A tryptophan, offering both a broad greasy ring and a hydrogen-bonding nitrogen, sat among the leucines and phenylalanines of this binding site. The target was a helical protein of transmembrane family 220 from Leptospira, or possibly one domain of it.

Target sequence: MSRNQLGPFLSDAFRVFTALTWIVFAALQYNDPDPQVWIPAYLSVTFLYCLEWFPRFREPGLRSLISGISKALAGGYFLWGIYTFLEDPRADFDSEIFRESLGLGLSSIWLLLLPLFQGRAAK

Starting minibinder, 67 residues: SLAGVVAEVAEPIARALLRFARETGHPIAYLFYAHHVIASRLAIAELDAGPKLTPEERKEKRERERQ

All structures and binding effects described here were predicted, and none was measured. The binder had three helices, the second lying along the target's hydrophobic surface. Each mutant was made from, and compared with, the best design so far, called the reference.

When introduced into the binder, His35Phe + Arg66Lys was predicted to impair binding. His35, on the second helix, had hydrogen-bonded to target Thr21 and Trp110. Phenylalanine still touched both but could form neither bond, and it lost target Phe14 and Thr18. Since position 66 made no steady contact either way, the missing polar ring was the likelier cause.

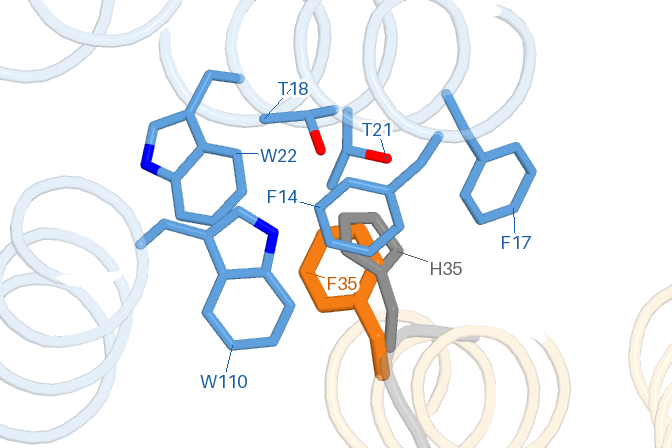
His35Phe, with the old side chain gray, the new one orange, and target residues including Phe17, Thr21 and Trp110 blue. The close-ups each come from a single predicted structure, whose polar contacts are dashed; the description keeps to bonds found in a majority of the models.

The Phe32Tyr + Leu42Asn mutant showed far poorer predicted binding. Binder Phe32 had rested against target Ala13, Phe14 and Phe17, and binder Leu42 against target Phe25 and Arg99. The mutant could not be placed reliably, but both changes put polar groups at greasy positions, where shedding water would probably be costly.

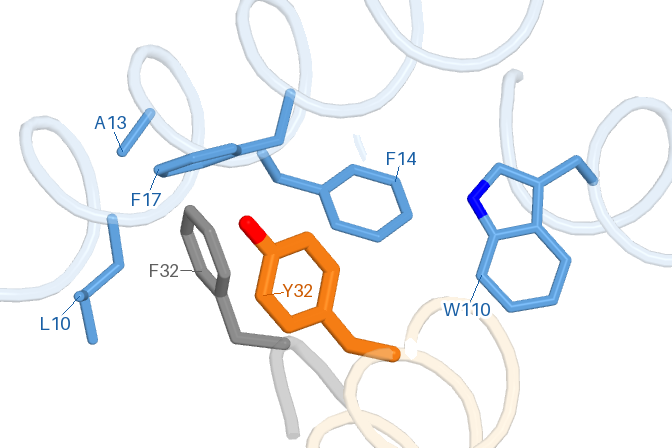
Phe32Tyr beside target Ala13, Phe14 and Phe17.

Glu46Arg + Ala49Leu was a computed loss for binding. Binder Glu46 had formed a salt bridge with target Arg99; arginine instead reached target Asn31 and Asp32, while the new leucine met target Asp94. The added contacts apparently did not make up for the original charge pair, although neither change was tested alone.

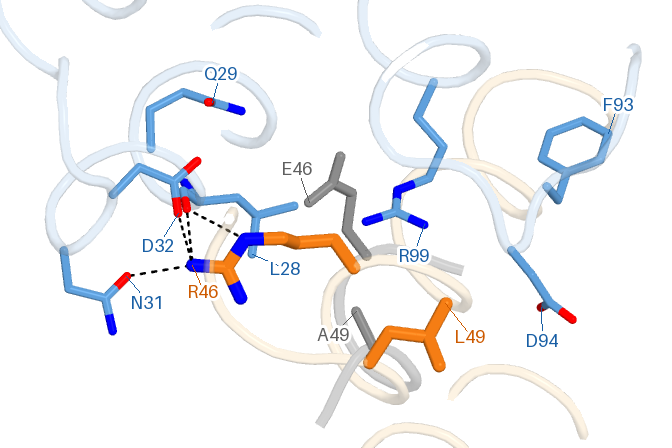
Glu46Arg + Ala49Leu with target Asn31, Asp32, Asp94 and Arg99.

The modelled effect of Ile28Gly + Glu65Asp on binding was detrimental. Binder Ile28 had nestled among target Leu10, Ser11 and Phe117, whereas glycine only grazed Leu10. Position 65 had little contact to lose, so the likelier explanation was glycine, which removes packing surface and tends to loosen helices.

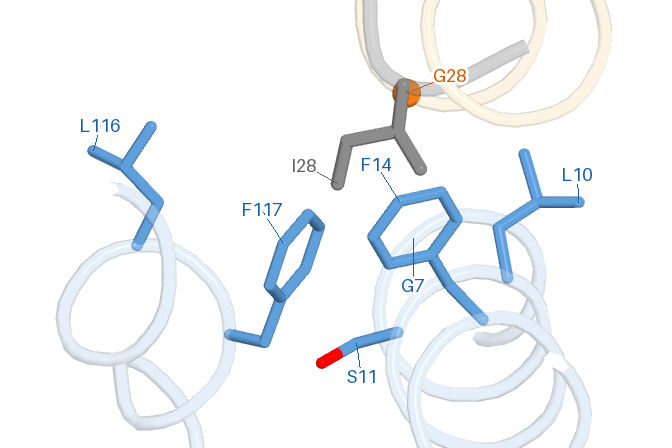
Ile28Gly near target Leu10, Ser11 and Phe117.

Thr24Tyr + Arg58Tyr was expected to leave the binder less able to bind. Binder Tyr24 kept target Leu6 and added contacts nearby. On the third helix, Tyr58 exchanged a salt bridge with target Glu96 for packing and a hydrogen bond to target Glu100. Losing a positive charge beside these acids may have outweighed the additions.

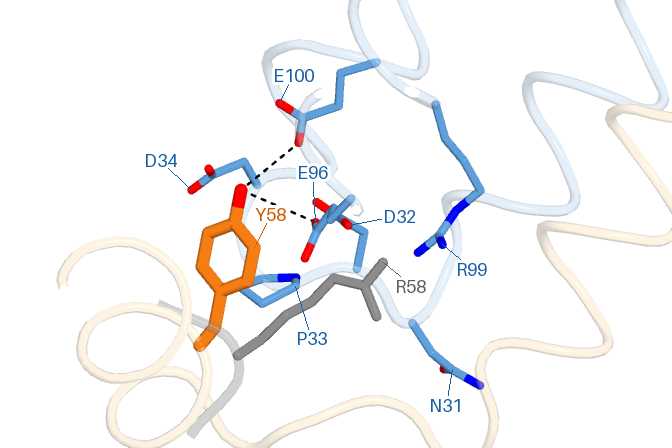
Arg58Tyr with target Pro33, Glu96 and Glu100.

Predicted engagement of the target by the Glu65Tyr + Arg66Tyr mutant persisted essentially unchanged. Binder Glu65 had only brushed target Asp88, and neither binder Arg66 nor the two tyrosines held a steady contact. This end of the binder seemed to contribute little in this pose, and the starting design remained the reference.

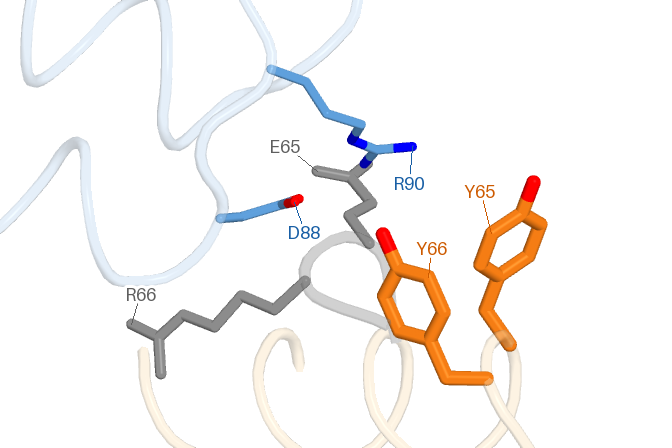
Glu65Tyr + Arg66Tyr near target Asp88 and Arg90, with the old binder overlaid on the new pose.

Introducing Ala39Leu + Lys59Ile impaired modelled binding. Binder Ala39 had touched target Phe25; leucine reached instead to target Thr21, Trp22 and Leu106, and binder His35 lost both hydrogen bonds. With position 59 out of contact, the larger side chain had probably crowded the histidine one helical turn away.

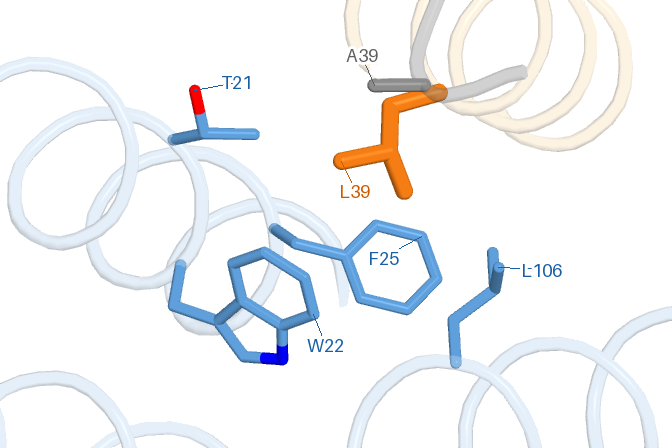
Ala39Leu among target Thr21, Trp22, Phe25 and Leu106.

The Val5Glu + Phe32Leu mutant showed better predicted binding and became the reference. Binder Leu32 retained the contacts with target Ala13, Phe14 and Phe17, while position 5 stayed off the interface. A smaller hydrophobic side chain may have fitted those rings more comfortably, but the contacts did not reveal which change helped.

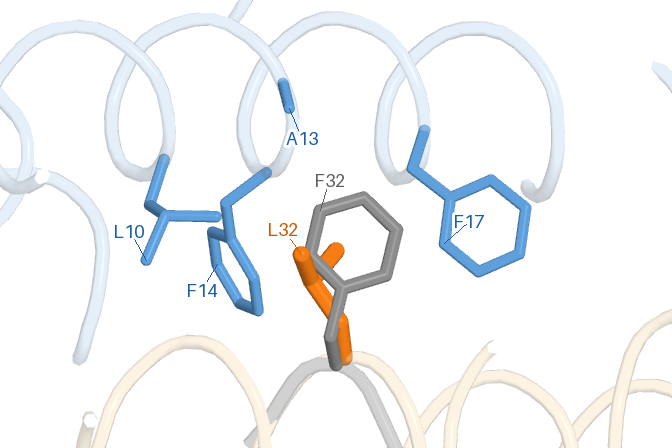
Phe32Leu beside target Ala13, Phe14 and Phe17.

Leu32Met + Arg41Gly was a predicted loss for binding. Methionine kept target Ala13 and Phe14 but let go of Phe17, and glycine gave up the arginine's contact with target Phe93. Either loss of aromatic packing could have contributed.

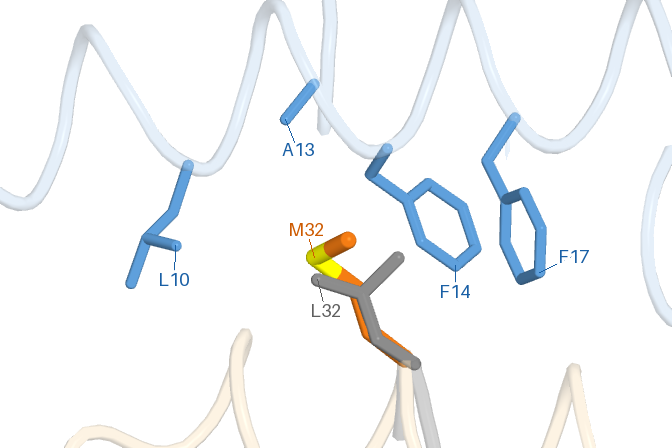
Leu32Met beside target Ala13, Phe14 and Phe17.

The computed effect of Ala29Leu + Arg62Val on binding was unfavorable. Leucine leaned on target Leu10, which alanine had scarcely reached. Valine touched target Asp88 but could not replace the salt bridge between binder Arg62 and target Glu87, plausibly a poor exchange on an acidic surface.

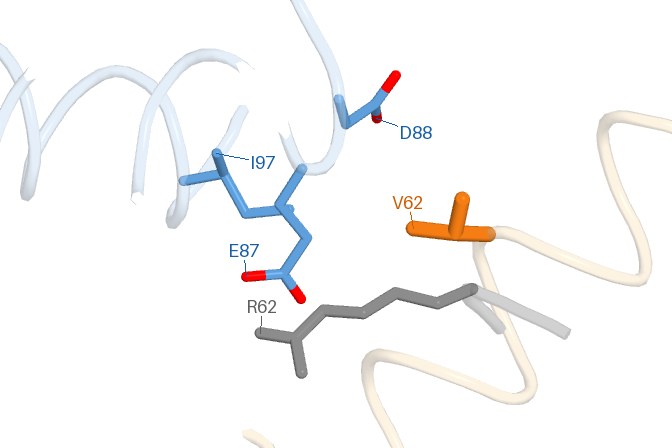
Arg62Val near target Glu87, Asp88 and Ile97, with the old binder overlaid on the new pose.

Ala16Val + Arg41Gly was expected to leave the binder better able to bind, and both changes were carried forward. Neither new residue touched the target steadily, but the pose shifted. Binder Gly50 and Leu53 gained backbone hydrogen bonds to target Asn31, while binder His35 lost its bond to target Trp110. The benefit therefore seemed indirect, and it suggested that methionine had been the liability in Leu32Met + Arg41Gly.

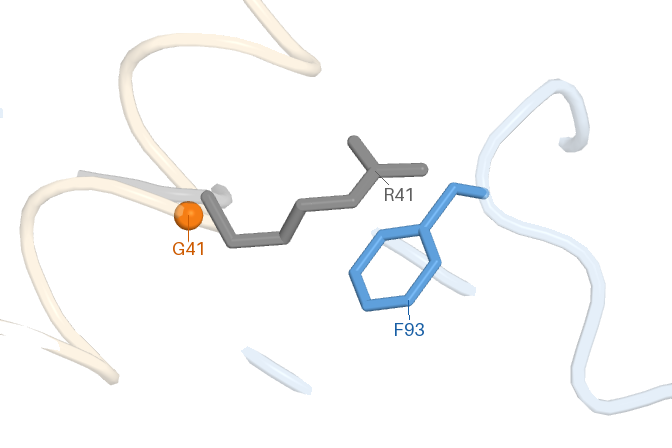
Arg41Gly beside target Phe93.

Modelled engagement by the Glu46Gln + Glu63Lys mutant waned sharply. Glutamine still touched target Leu28, but the salt bridge to target Arg99 became a hydrogen bond. Position 63 had no steady contact. Together with Glu46Arg, this pointed to a need for negative charge at binder position 46.

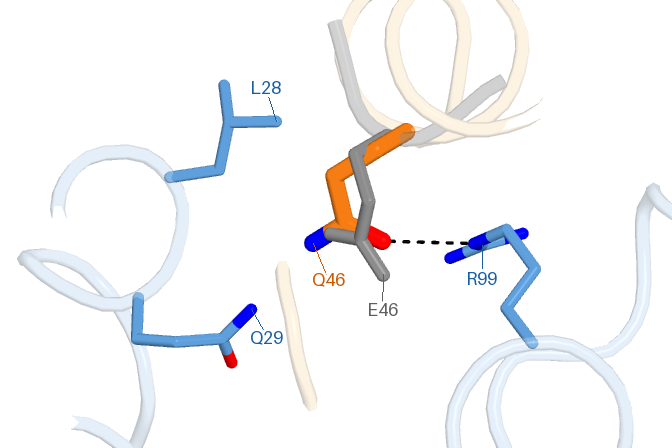
Glu46Gln with target Leu28, Gln29 and Arg99.

Once introduced, Arg22Val + Ile38Ala improved predicted binding, and this mutant became the reference. Position 22 made no steady contact, and alanine touched target Leu106 as isoleucine had. Binder His35 regained its hydrogen bond to target Trp110, perhaps because a smaller neighbor gave it room, and binder Thr24 gained a backbone bond to target Arg3.

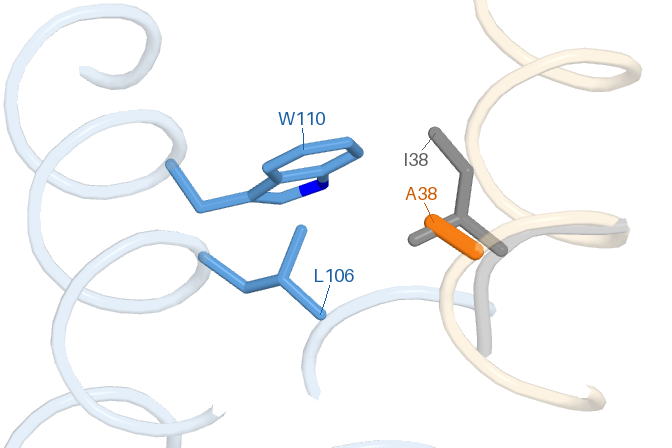
Ile38Ala beside target Leu106 and Trp110.

The Ile28Glu + Arg62Glu mutant showed much poorer computed binding, with no trustworthy placement on the target. Binder Ile28 had occupied a largely hydrophobic patch, and binder Arg62 by now bridged target Glu87 and Glu100. Glutamate probably suited neither place, burying a charge in one and facing like charges in the other.

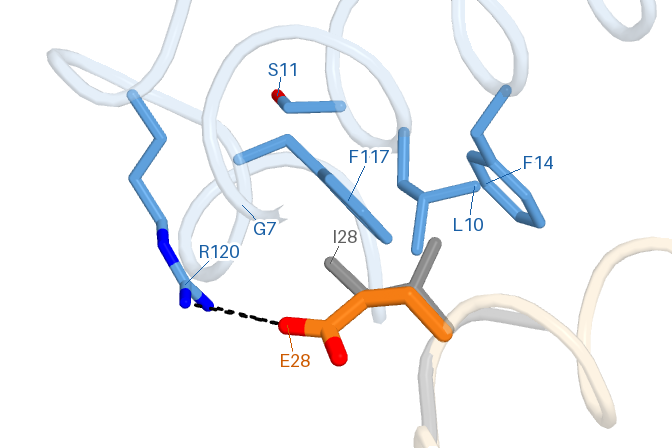
Ile28Glu near target Leu10, Ser11 and Phe117.

Ala29Leu + Arg62Lys was a large predicted loss for binding. Lysine preserved the salt bridge to target Glu100 but not Glu87; arginine's broader charged group can more readily span two acids. Leucine again met target Leu10, while binder Phe20, Thr24 and His26 each lost a contact nearby, so crowding may also have mattered.

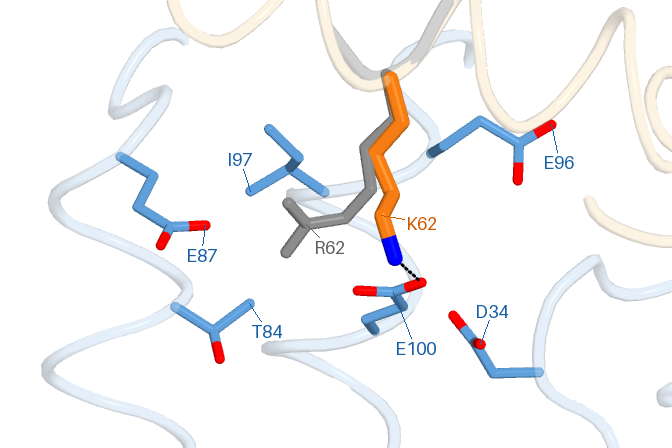
Arg62Lys with target Glu87, Glu96, Ile97 and Glu100.

The effect of Ala43Met + Glu65Lys on modelled binding was strongly detrimental. Binder Glu65, peripheral in the earlier pose, had come to hydrogen-bond with target Ser95 and the backbone of Glu96 and Ile97. Lysine lost these bonds and sat near the like-charged target Arg90. Methionine added packing around target Phe25, but its bulk may have displaced the binder, whose backbone bonds to target Asn31 disappeared.

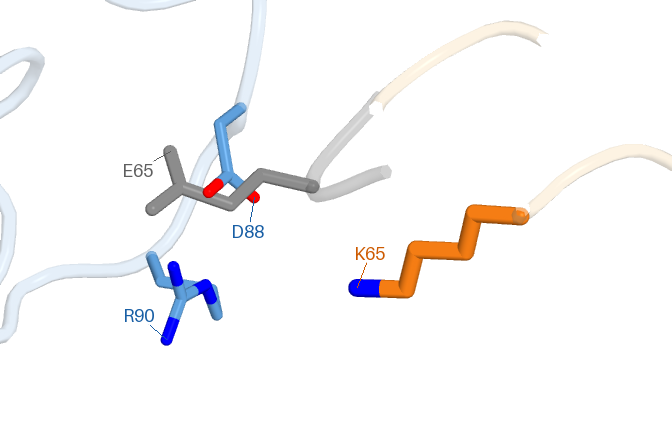
Glu65Lys near target Asp88 and Arg90, with the old binder overlaid on the new pose.

Pro55Arg + Glu65Lys was expected to leave the binder far less able to bind. Arginine lost the proline's contact with target Asn31, and both backbone bonds to that residue vanished too. Lysine replaced the glutamate's network with a bond to the backbone of target Glu87. Suspicion of Glu65Lys grew, although it was never isolated.

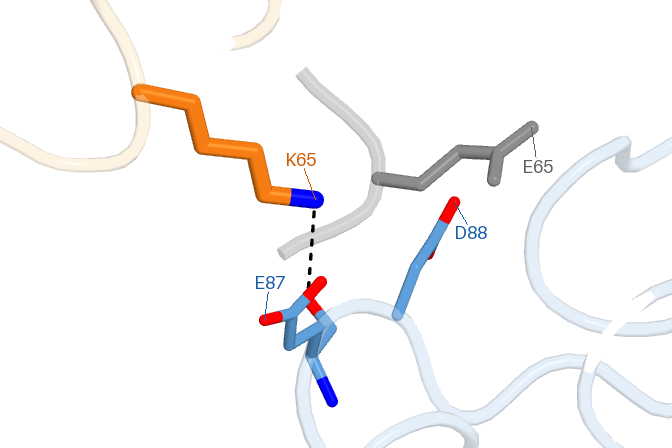
Glu65Lys near target Glu87 and Asp88, with the old binder overlaid on the new pose.

Predicted engagement by the Pro55Gln + Lys59Met mutant fell steeply. Binder Pro55 and Lys59 had rested on target Asn31 and Pro33, respectively. Glutamine merely skimmed that loop, and methionine made no steady contact. A new salt bridge from binder Arg58 to target Asp32 apparently could not offset the looser fit.

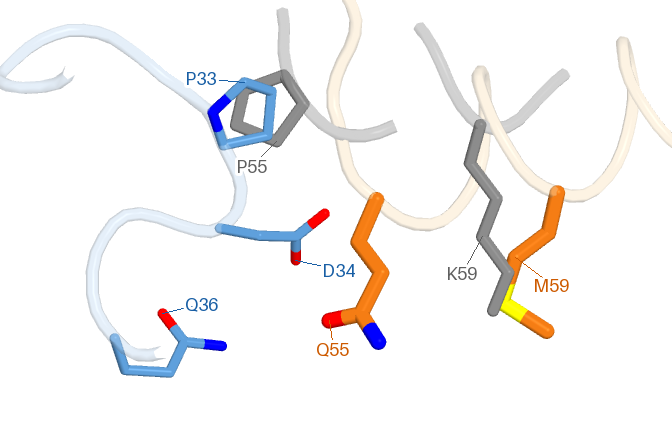
Pro55Gln + Lys59Met near target Pro33, Asp34 and Gln36, with the old binder overlaid on the new pose.

The best design carried Val5Glu + Ala16Val + Arg22Val + Phe32Leu + Ile38Ala + Arg41Gly. Its interface was modelled with confidence, and it was predicted to bind far better than the start.

Final sequence: SLAGEVAEVAEPIARVLLRFAVETGHPIAYLLYAHHVAASGLAIAELDAGPKLTPEERKEKRERERQ

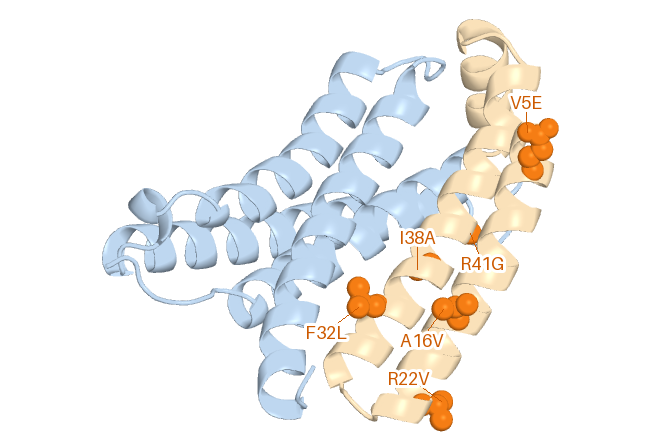
The whole final complex, with the target pale blue, the binder pale orange, and side chains differing from the start as orange spheres.

Against this target, the predictions favored a hydrophobic second helix with precisely placed polar groups. Binder Ile28, Leu32 and Leu42 supplied packing, His35 hydrogen-bonded to target Thr21 and Trp110, and binder Glu46 paired with target Arg99. Small residues were favored at binder positions 29, 38, 39 and 43, where extra bulk could add contacts without improving predicted binding.

Along the target's loops, the favored pose used binder Pro55 and nearby backbone against target Asn31, arginines at binder positions 58 and 62 against the acidic patch, and binder Glu65 as a hydrogen-bond acceptor. Because changes came in pairs, these assignments remained inferences. On balance, the predictions argued against putting polar groups in the hydrophobic patches, crowding the histidine, or removing or reversing the paired charges.